# An antibody Fv against a PVC-group carrier domain

The target is a carrier domain-containing protein from the PVC group of bacteria. Its site centres on a helix bearing both hydrophobic and acidic side chains, flanked by loops and neighbouring helices.

Target sequence: MKDNKDIVKKITDYIATNYSDRVDMTRLPMQGGLISYLGIDSMHSLEILIDMESIFGIEITDELLSIKLVDNVEYLTETISRILCKTG

Starting Fv: VH: EVKLVESGGGLVQPGGSRKLSCAASGFTLRSYGMAWVRQAPGKGPEWVAFIIVVFNEEYYADTVTGRFTISRENAKNTLYLEMSSLRSEDTAMYYCARINPRGEYGNPIDYWGQGTSVTVSS VL: DVVMTQTPLSLPVSLGDQASISCRSSQSLLDNLGNIYLHWYLQKPGQSPKLLIYKVSNRFSGVPDRFSGSGSGTDFTLKISRVEAEDLGVYFCSQFTSYPYTFGGGTKLEIK

Predicted structure:
């Protein structure tokens, strides 16, 4: 099982790598509103989700999928942690 | 190899209905944006409908809103366009299109099917 | 809706000529991340469109280097340095920067 701090760090490192030119990483919303804060559309949200699955070596099941997964770093972290525990 | 094969076109009366299918192979719909794009004779392409399959988010051109429905069947890797209340101005070649999810490419349509023709005529 | 205007509508050429096709958008195609999602497609006779150039100037896989794209803001150009018979067809520009995604009306490249 992965430590949630490690999961959060990988997510925020990804965001910093891909979006830090346009946003203040010290003000990153962690509990909802990420999509509007980054100023991205649903296609960018799809890209983020694909990249999260690749980074963590997982497939998020259809029942868990929603745009809110990408919008909420804490919720995404909890979802990834749960999947890794089940496969690990 | 990526392949998109449309079917279900043909001649239809005004006010009629049609369901188009697009069988996809070489990739899964889940990881892409998928679209229907139509092209009337002698005209440029016109975007009709778009779905982000994983989010089940659907978008429609104003010209078809309320009349057309985009959908898919993930188990069959197949995209659909249900068309109702058809008008003569809906006459076109209808293409299934795959939208690349990578922002570094600018999300272009990277593959088009061969198209299926819909003719609305009395 | 962003209107994409192409000129000329028809471009007769001789083989080996340089060809230049213009595309103009009704508003800037620059997004809030600094990207311009202006793409070019070629539709050969009897075929569906195929991607030629993405993001203004990037050749898609398998596209010969005689094709080049340029432009910024609202004005974009596709150039073919030496036209070959296989280049004949209708060229479309498109913008995928803002919904709804829109296409130009096309430029037919044909032999004199």
């Amino acid at each position: 099982m992965k430590d949630n701090k490690d999961i959060v760090k990988k997510i925020t490192d990804y965001i910093a790598t891909n979006y830090s030119d346009r946003v203040d990483m010290t003000r990153l919303p962690m509990q909802g509103g990420l999509i509007s804060y980054l100023g991205i559309d649903s296609m960018h949200s799809l890209e983020i989700l694909i990249d999260m699955e690749s980074i963590f070596g997982i497939e998020i099941t259809d029942e868990l999928l929603s745009i809110k997964l990408v919008d909420n770093v804490e919720y995404l972290t909890e979802t990834i942690s749960r999947i890794l525990c089940k496969t690990g | 190899e990526v392949k998109l094969v449309e079917s279900g076109g043909g001649l239809v009366q005004p006010g009629g209905s049609r369901k188009l299918s697009c069988a996809a192979s070489g990739f899964t719909l889940r990881s892409y944006g998928m679209a229907w794009v139509r092209q009337a004779p002698g005209k440029g392409p016109e975007w009709v409908a778009f779905i982000i399959v994983v989010f089940n988010e659907e978008y429609y051109a104003d010209t078809v809103t309320g009349r057309f429905t985009i959908s898919r069947e993930n188990a069959k890797n197949t995209l659909y366009l249900e068309m109702s209340s058809l008008r003569s101005e809906d006459t076109a070649m209808y293409y299934c299109a795959r939208i690349n999810p990578r922002g570094e490419y600018g999300n272009p349509i990277d593959y088009w099917g061969q198209g299926t023709s819909v003719t609305v005529s009395s | 809706d962003v209107v994409m205007t192409q000129t000329p509508l028809s471009l007769p050429v001789s083989l080996g000529d340089q060809a230049s096709i213009s595309c103009r958008s009704s508003q800037s195609l620059l997004d809030n991340l600094g990207n311009i999602y202006l793409h070019w497609y070629l539709q050969k006779p009897g075929q569906s469109p195929k991607l030629l150039i993405y993001k203004v100037s990037n050749r898609f896989s398998g596209v010969p280097d005689r094709f080049s794209g340029s432009g910024s803001g609202t004005d974009f150009t596709l150039k073919i340095s030496r036209v070959e018979a296989e280049d004949l067809g209708v060229y479309f520009c498109s913008q995928f920067t803002s919904y709804p995604y829109t296409f130009g009306g096309g430029t037919k490249l044909e032999i004199k």

All structures and effects on binding here come from computation, not experiment. Binder residues are marked HC (heavy chain) or LC (light chain), and unmarked residues are the target's. Numbering is sequential along each chain. Each candidate is compared with the parent, the best design so far.

## The central helix and its rim

The first candidate is HC I52T/F55I. HC Ile52 rests on Ser42, Met43 and Leu46, while HC Phe55 covers Ser45, Leu46, Leu49, Ser66, Ile67 and Val70. Predicted engagement with the target fades sharply. No reliable pose emerges, perhaps because both changes remove hydrophobic bulk around Leu46.

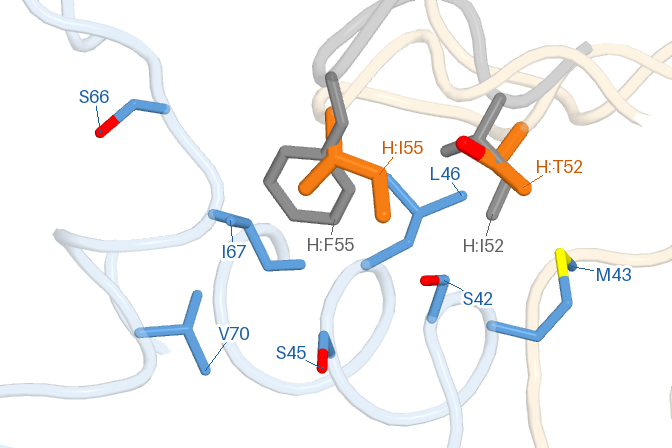
HC I52T/F55I overlaid on the parent's pose near Met43, Leu46 and Ile67, with old side chains gray, new ones orange and target residues blue. Throughout, dashed lines are the polar contacts of just the one model drawn; the description keeps to bonds found in a majority of the models.

HC E57Q/R102N replaces a hydrogen-bond partner of Ser42 (HC Glu57) and an arginine that forms salt bridges with Glu47 and Asp51. Predicted binding is judged far worse. The model cannot place the binder with confidence; losing the charge opposite the two acids is a plausible cause, though the changes are not separated.

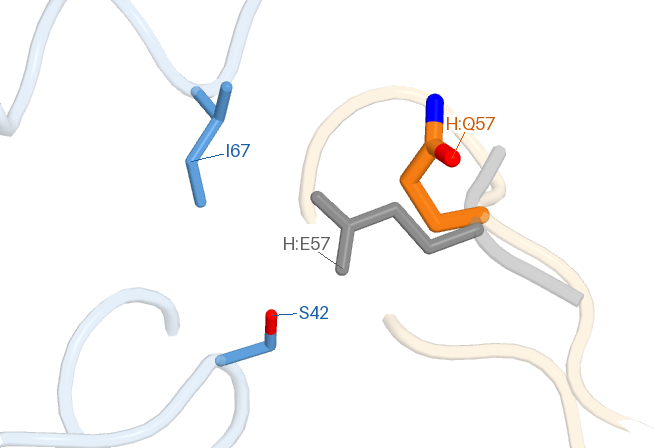
HC E57Q overlaid on the parent's pose beside Ser42 and Ile67.

LC Y37F removes the hydroxyl from a tyrosine that only grazes His44. The prediction is a neutral change. The phenylalanine makes no lasting contact, suggesting that the hydroxyl contributes little.

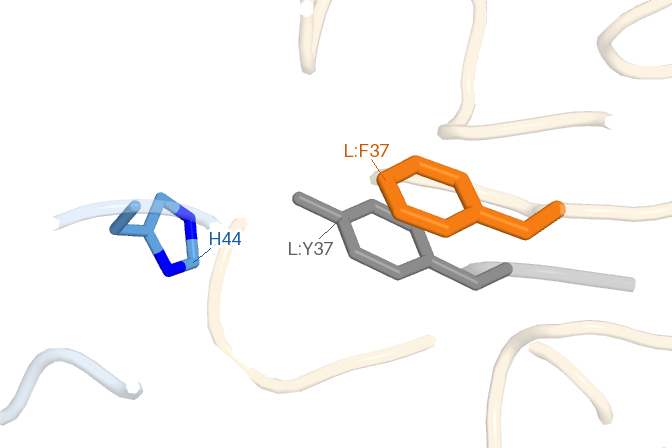
LC Y37F near His44.

In HC R30V/Y32V, the outgoing arginine pairs with Glu53 and Asp62 and hydrogen-bonds to the Ile60 backbone; the tyrosine brushes Leu46. The modelled complex appears less stable than the parent's. Its pose is uncertain, but valine can offer this acidic edge neither charge nor side-chain hydrogen bonds.

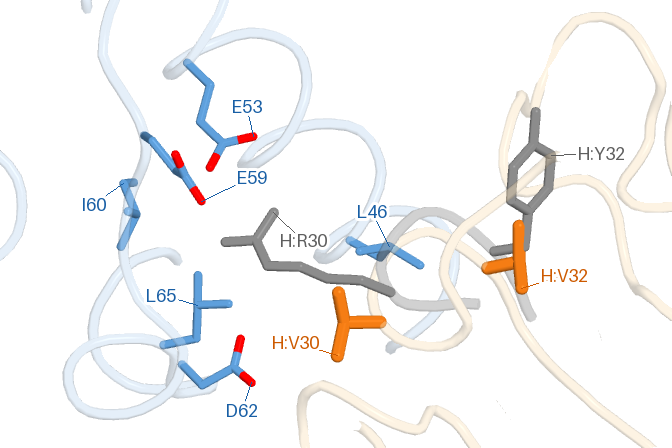
HC R30V/Y32V with Leu46, Glu53, Ile60 and Asp62.

LC N32Y/Y37L changes that same light-chain tyrosine along with LC Asn32, which hydrogen-bonds to Arg22 and the Gly39 backbone. The computed association seems to hold. LC Tyr32 lies against Gly39 and Ile40 and hydrogen-bonds to His44 and the Asp41 backbone, while LC Leu37 has no steady partner. The new contacts may simply offset the old, and the starting design remains the parent.

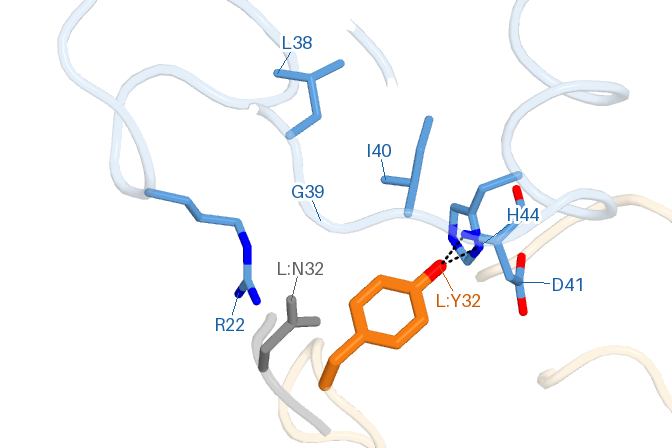
LC N32Y among Arg22, Gly39, Ile40, Asp41 and His44.

## Around Met43 and His44

HC N107R with LC L33W replaces an asparagine lying on Met43 and a leucine touching Arg22 and His44. In the model, the pair seems to help, and it becomes the parent. HC Arg107 keeps the Met43 contact and adds a salt bridge to Asp41, while LC Trp33 spreads over Tyr19, Gly39, Ile40 and His44. Together these probably outweigh two losses: HC Pro101 leaves Ile50, and HC Arg102 drops its bridge to Glu47.

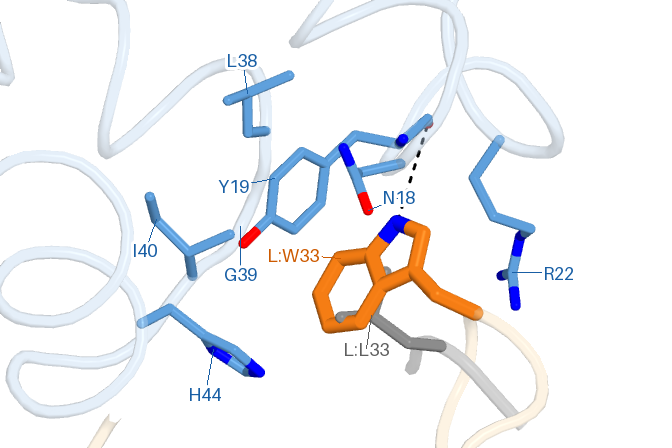
LC L33W beside Tyr19, Arg22, Gly39, Ile40 and His44.

HC F55M with LC F96I exchanges two aromatic rings, the first covering the patch around Leu46 and Ile67, the second just reaching Met43. Predicted engagement fades. HC Met55 retains Ser42, Ser45 and Ile67 but loses Leu46, Leu49 and Ser66, and LC Ile96 has no steady contact. Thinner coverage of the patch is a likely cause, although contacts also shift elsewhere.

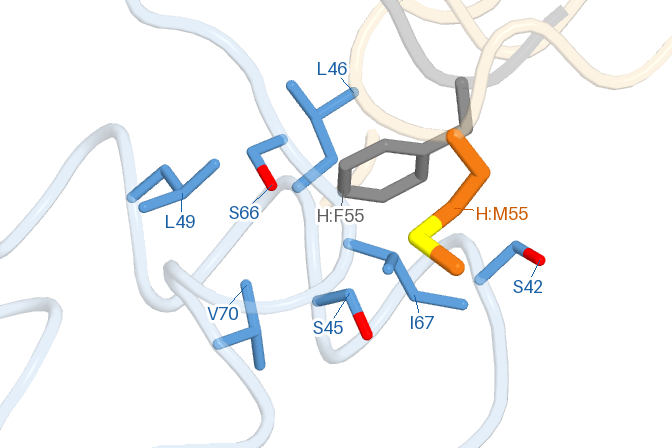
HC F55M facing Ser45, Leu46, Leu49 and Ile67.

LC Y37H puts a smaller, polar ring at the position skimming His44. Predicted binding is judged equivalent. The histidine finds no regular partner, again suggesting a peripheral position.

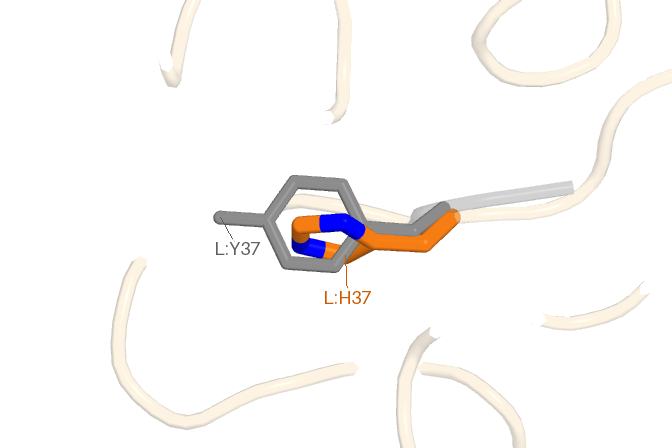
LC Y37H with the old binder overlaid on the new pose and no target residue near enough to draw.

HC I99L swaps an isoleucine resting on Met43 for its isomer. The prediction is a worse binder. Leucine hardly reaches Met43, so the position of the side-chain branch may matter more here than hydrophobicity.

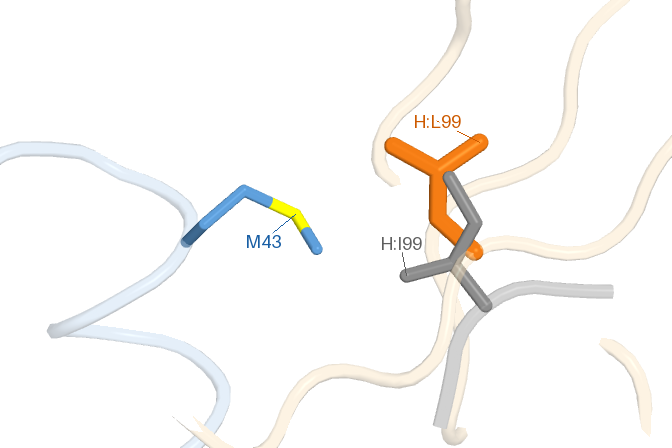
HC I99L next to Met43.

HC F50A/F55G strips the rings that sit on Met43 and on the Leu46 patch, respectively. The modelled complex appears far less stable than the parent's. No dependable pose is found, presumably because alanine and glycine leave those hydrophobic surfaces uncovered.

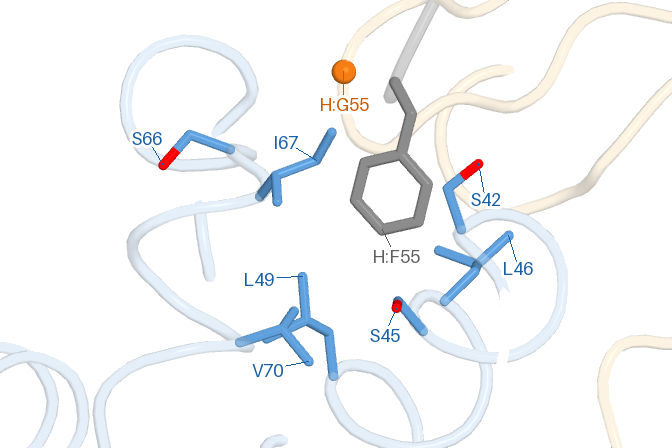
HC F55G opposite Leu46, Leu49, Ile67 and Val70.

LC W33N replaces the tryptophan spanning Tyr19, Gly39, Ile40 and His44. The computed association seems to deteriorate. Asparagine touches and hydrogen-bonds to Arg22 only. This single change suggests that broad packing serves the position better than a local polar contact.

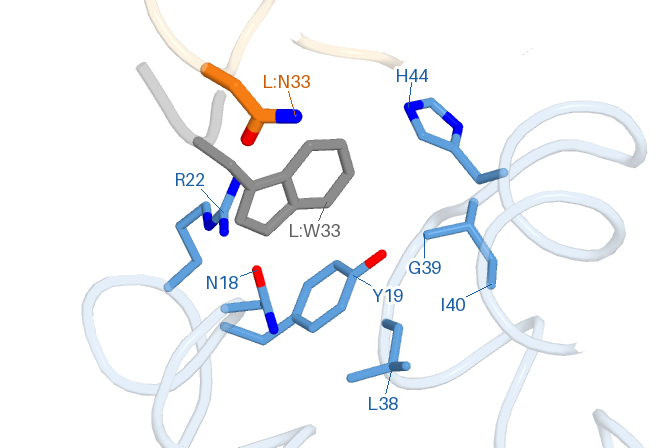
LC W33N near Tyr19, Arg22, Ile40 and His44.

HC F55G/R107Q removes the ring over the Leu46 patch and the arginine contacting Asp41 and Met43. In the model, this seems to hurt greatly. The binder has no trustworthy placement, and lost packing, lost charge or both could be responsible.

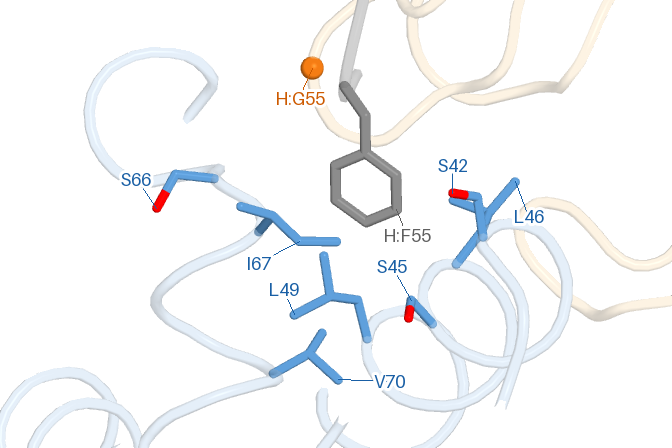
HC F55G overlaid on the parent's pose by Leu46, Leu49 and Ile67.

## The heavy-chain loops along Leu46 and Glu47

HC V54A trims a valine that leans on Leu65. Predicted engagement intensifies, and the change is carried forward. Alanine lightly touches Leu46, Leu49, Leu65 and Ser66, while Asp62 trades its salt bridge with HC Arg30 for a hydrogen bond with framework HC Asn74. A smaller side chain may let the loop settle more comfortably, though the contacts alone do not explain the gain.

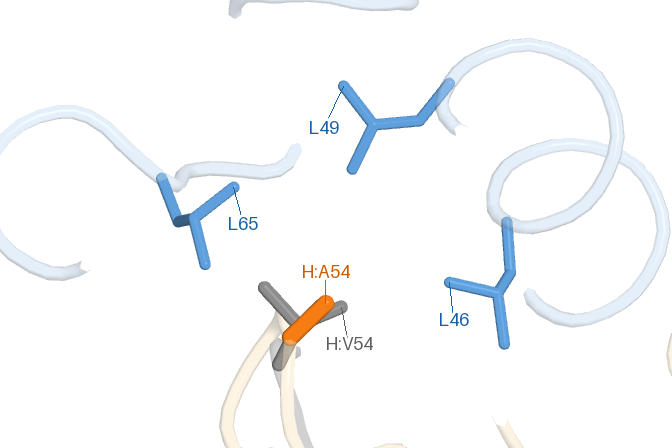
HC V54A beside Leu46, Leu49 and Leu65.

HC P101V with LC Y37L changes a proline on Leu46 and the tyrosine at the edge of His44. Predicted binding is judged equivalent, so the parent stays. HC Val101 touches both Met43 and Leu46, and LC Leu37 makes no lasting contact. HC Ile52 loses Leu46, so packing seems mostly redistributed.

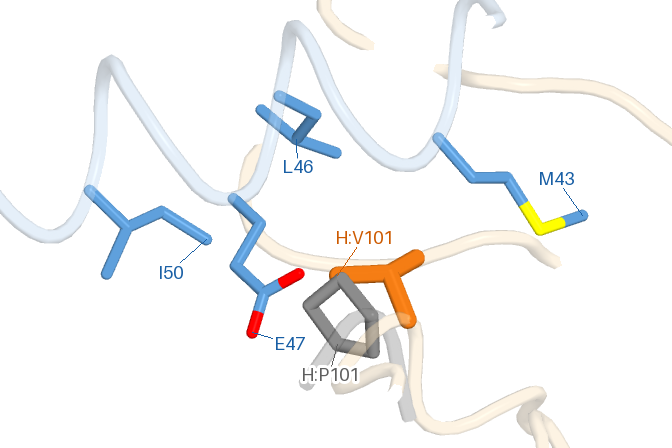
HC P101V among Met43, Leu46, Glu47 and Ile50.

HC I99T with LC Y101R replaces the isoleucine on Met43 and a tyrosine with no steady target contact. The prediction is a better binder, and this becomes the parent. HC Thr99 still packs against Met43, perhaps because threonine, unlike leucine, shares isoleucine's β-branch. LC Arg101 has no steady contact either, and HC Arg107 switches its salt bridge from Asp41 to Glu47. The benefit may be indirect and cannot be assigned to either change.

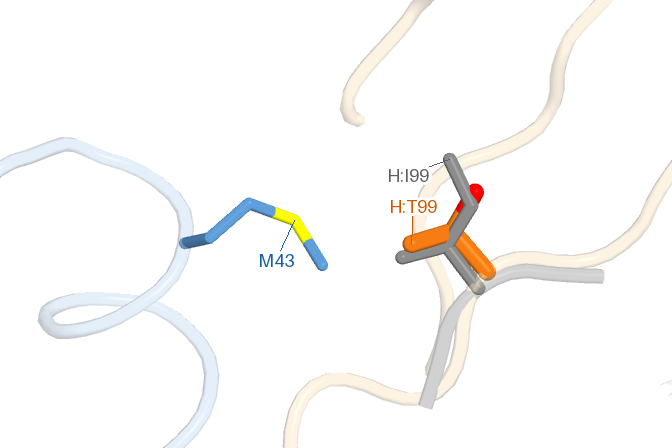
HC I99T next to Met43.

HC S31V/R102K changes a serine grazing Leu46 and Ile50 and the arginine bridging Glu47 and Asp51. The modelled complex appears less stable than the parent's. HC Val31 packs against Ile50, while HC Lys102 still touches Glu47 but bridges only to Asp51. Arginine's broad guanidinium may span the two acids better, although the valine could also contribute.

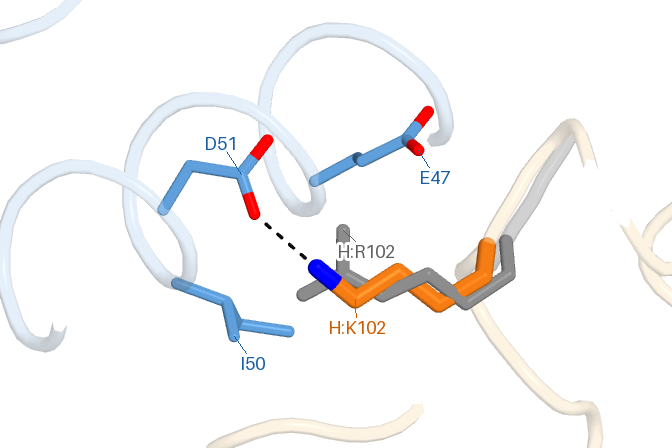
HC R102K facing Glu47, Ile50 and Asp51.

HC I52T alone alters the isoleucine on Ser42, Met43 and Leu46. The computed association seems to deteriorate severely, and no convincing pose remains. A smaller, polar side chain apparently cannot fill this hydrophobic spot, which could by itself explain the first candidate's result.

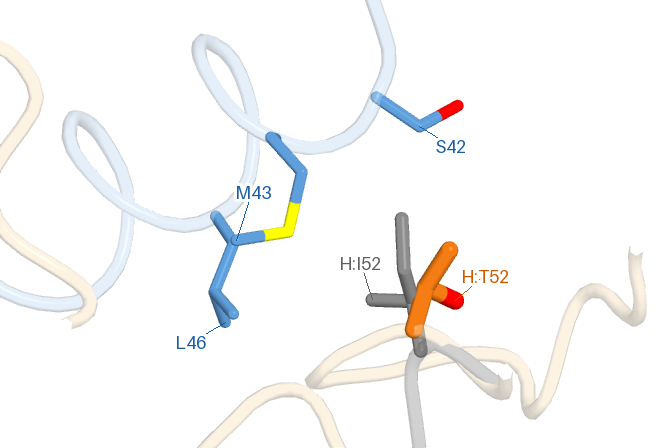
HC I52T overlaid on the parent's pose at Ser42, Met43 and Leu46.

HC G33L/R102L replaces a glycine just touching Met43 and Leu46 and the arginine paired with Glu47 and Asp51. In the model, the pair seems to hurt badly. There is no reliable pose to inspect, but one leucine may crowd the helix while the other leaves the acids without that charged partner.

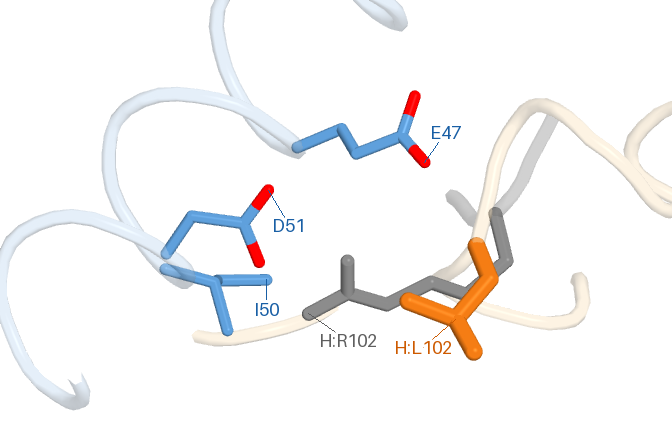
HC R102L overlaid on the parent's pose near Glu47, Ile50 and Asp51.

## The assembled interface

The best design carries HC V54A/I99T/N107R and LC L33W/Y101R. It is predicted to bind far better than the starting Fv, with a confidently modelled interface.

Final Fv: VH: EVKLVESGGGLVQPGGSRKLSCAASGFTLRSYGMAWVRQAPGKGPEWVAFIIVAFNEEYYADTVTGRFTISRENAKNTLYLEMSSLRSEDTAMYYCARTNPRGEYGRPIDYWGQGTSVTVSS VL: DVVMTQTPLSLPVSLGDQASISCRSSQSLLDNWGNIYLHWYLQKPGQSPKLLIYKVSNRFSGVPDRFSGSGSGTDFTLKISRVEAEDLGVYFCSQFTSYPRTFGGGTKLEIK

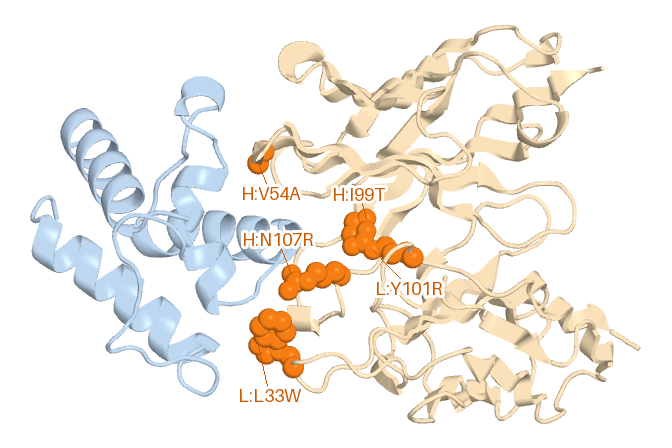
The whole final complex, with the target pale blue, the binder pale orange and side chains differing from the start as orange spheres.

## What the target wants

The predictions favor hydrophobic cover for Met43, Leu46, Leu49 and Ile67, supplied by HC Phe50, Ile52 and Phe55. The evidence is clearest for HC Ile52; every replacement of HC Phe55 fares worse, but always alongside another change. Nearby, they favor small alanine at HC 54 and a β-branched residue at HC 99.

Around this core, they favor arginines facing the acids: HC Arg30 at Glu53, HC Arg102 at Glu47 and Asp51, and HC Arg107 at Glu47, though each is tested only in combination. At LC 33 they favor tryptophan, which ends up against Tyr19 and Arg22. LC 37 tolerates every replacement tried.

The changes to avoid, by these predictions, are threonine at HC 52, leucine at HC 99, asparagine at LC 33, and combinations that remove the core's aromatic rings or those arginines.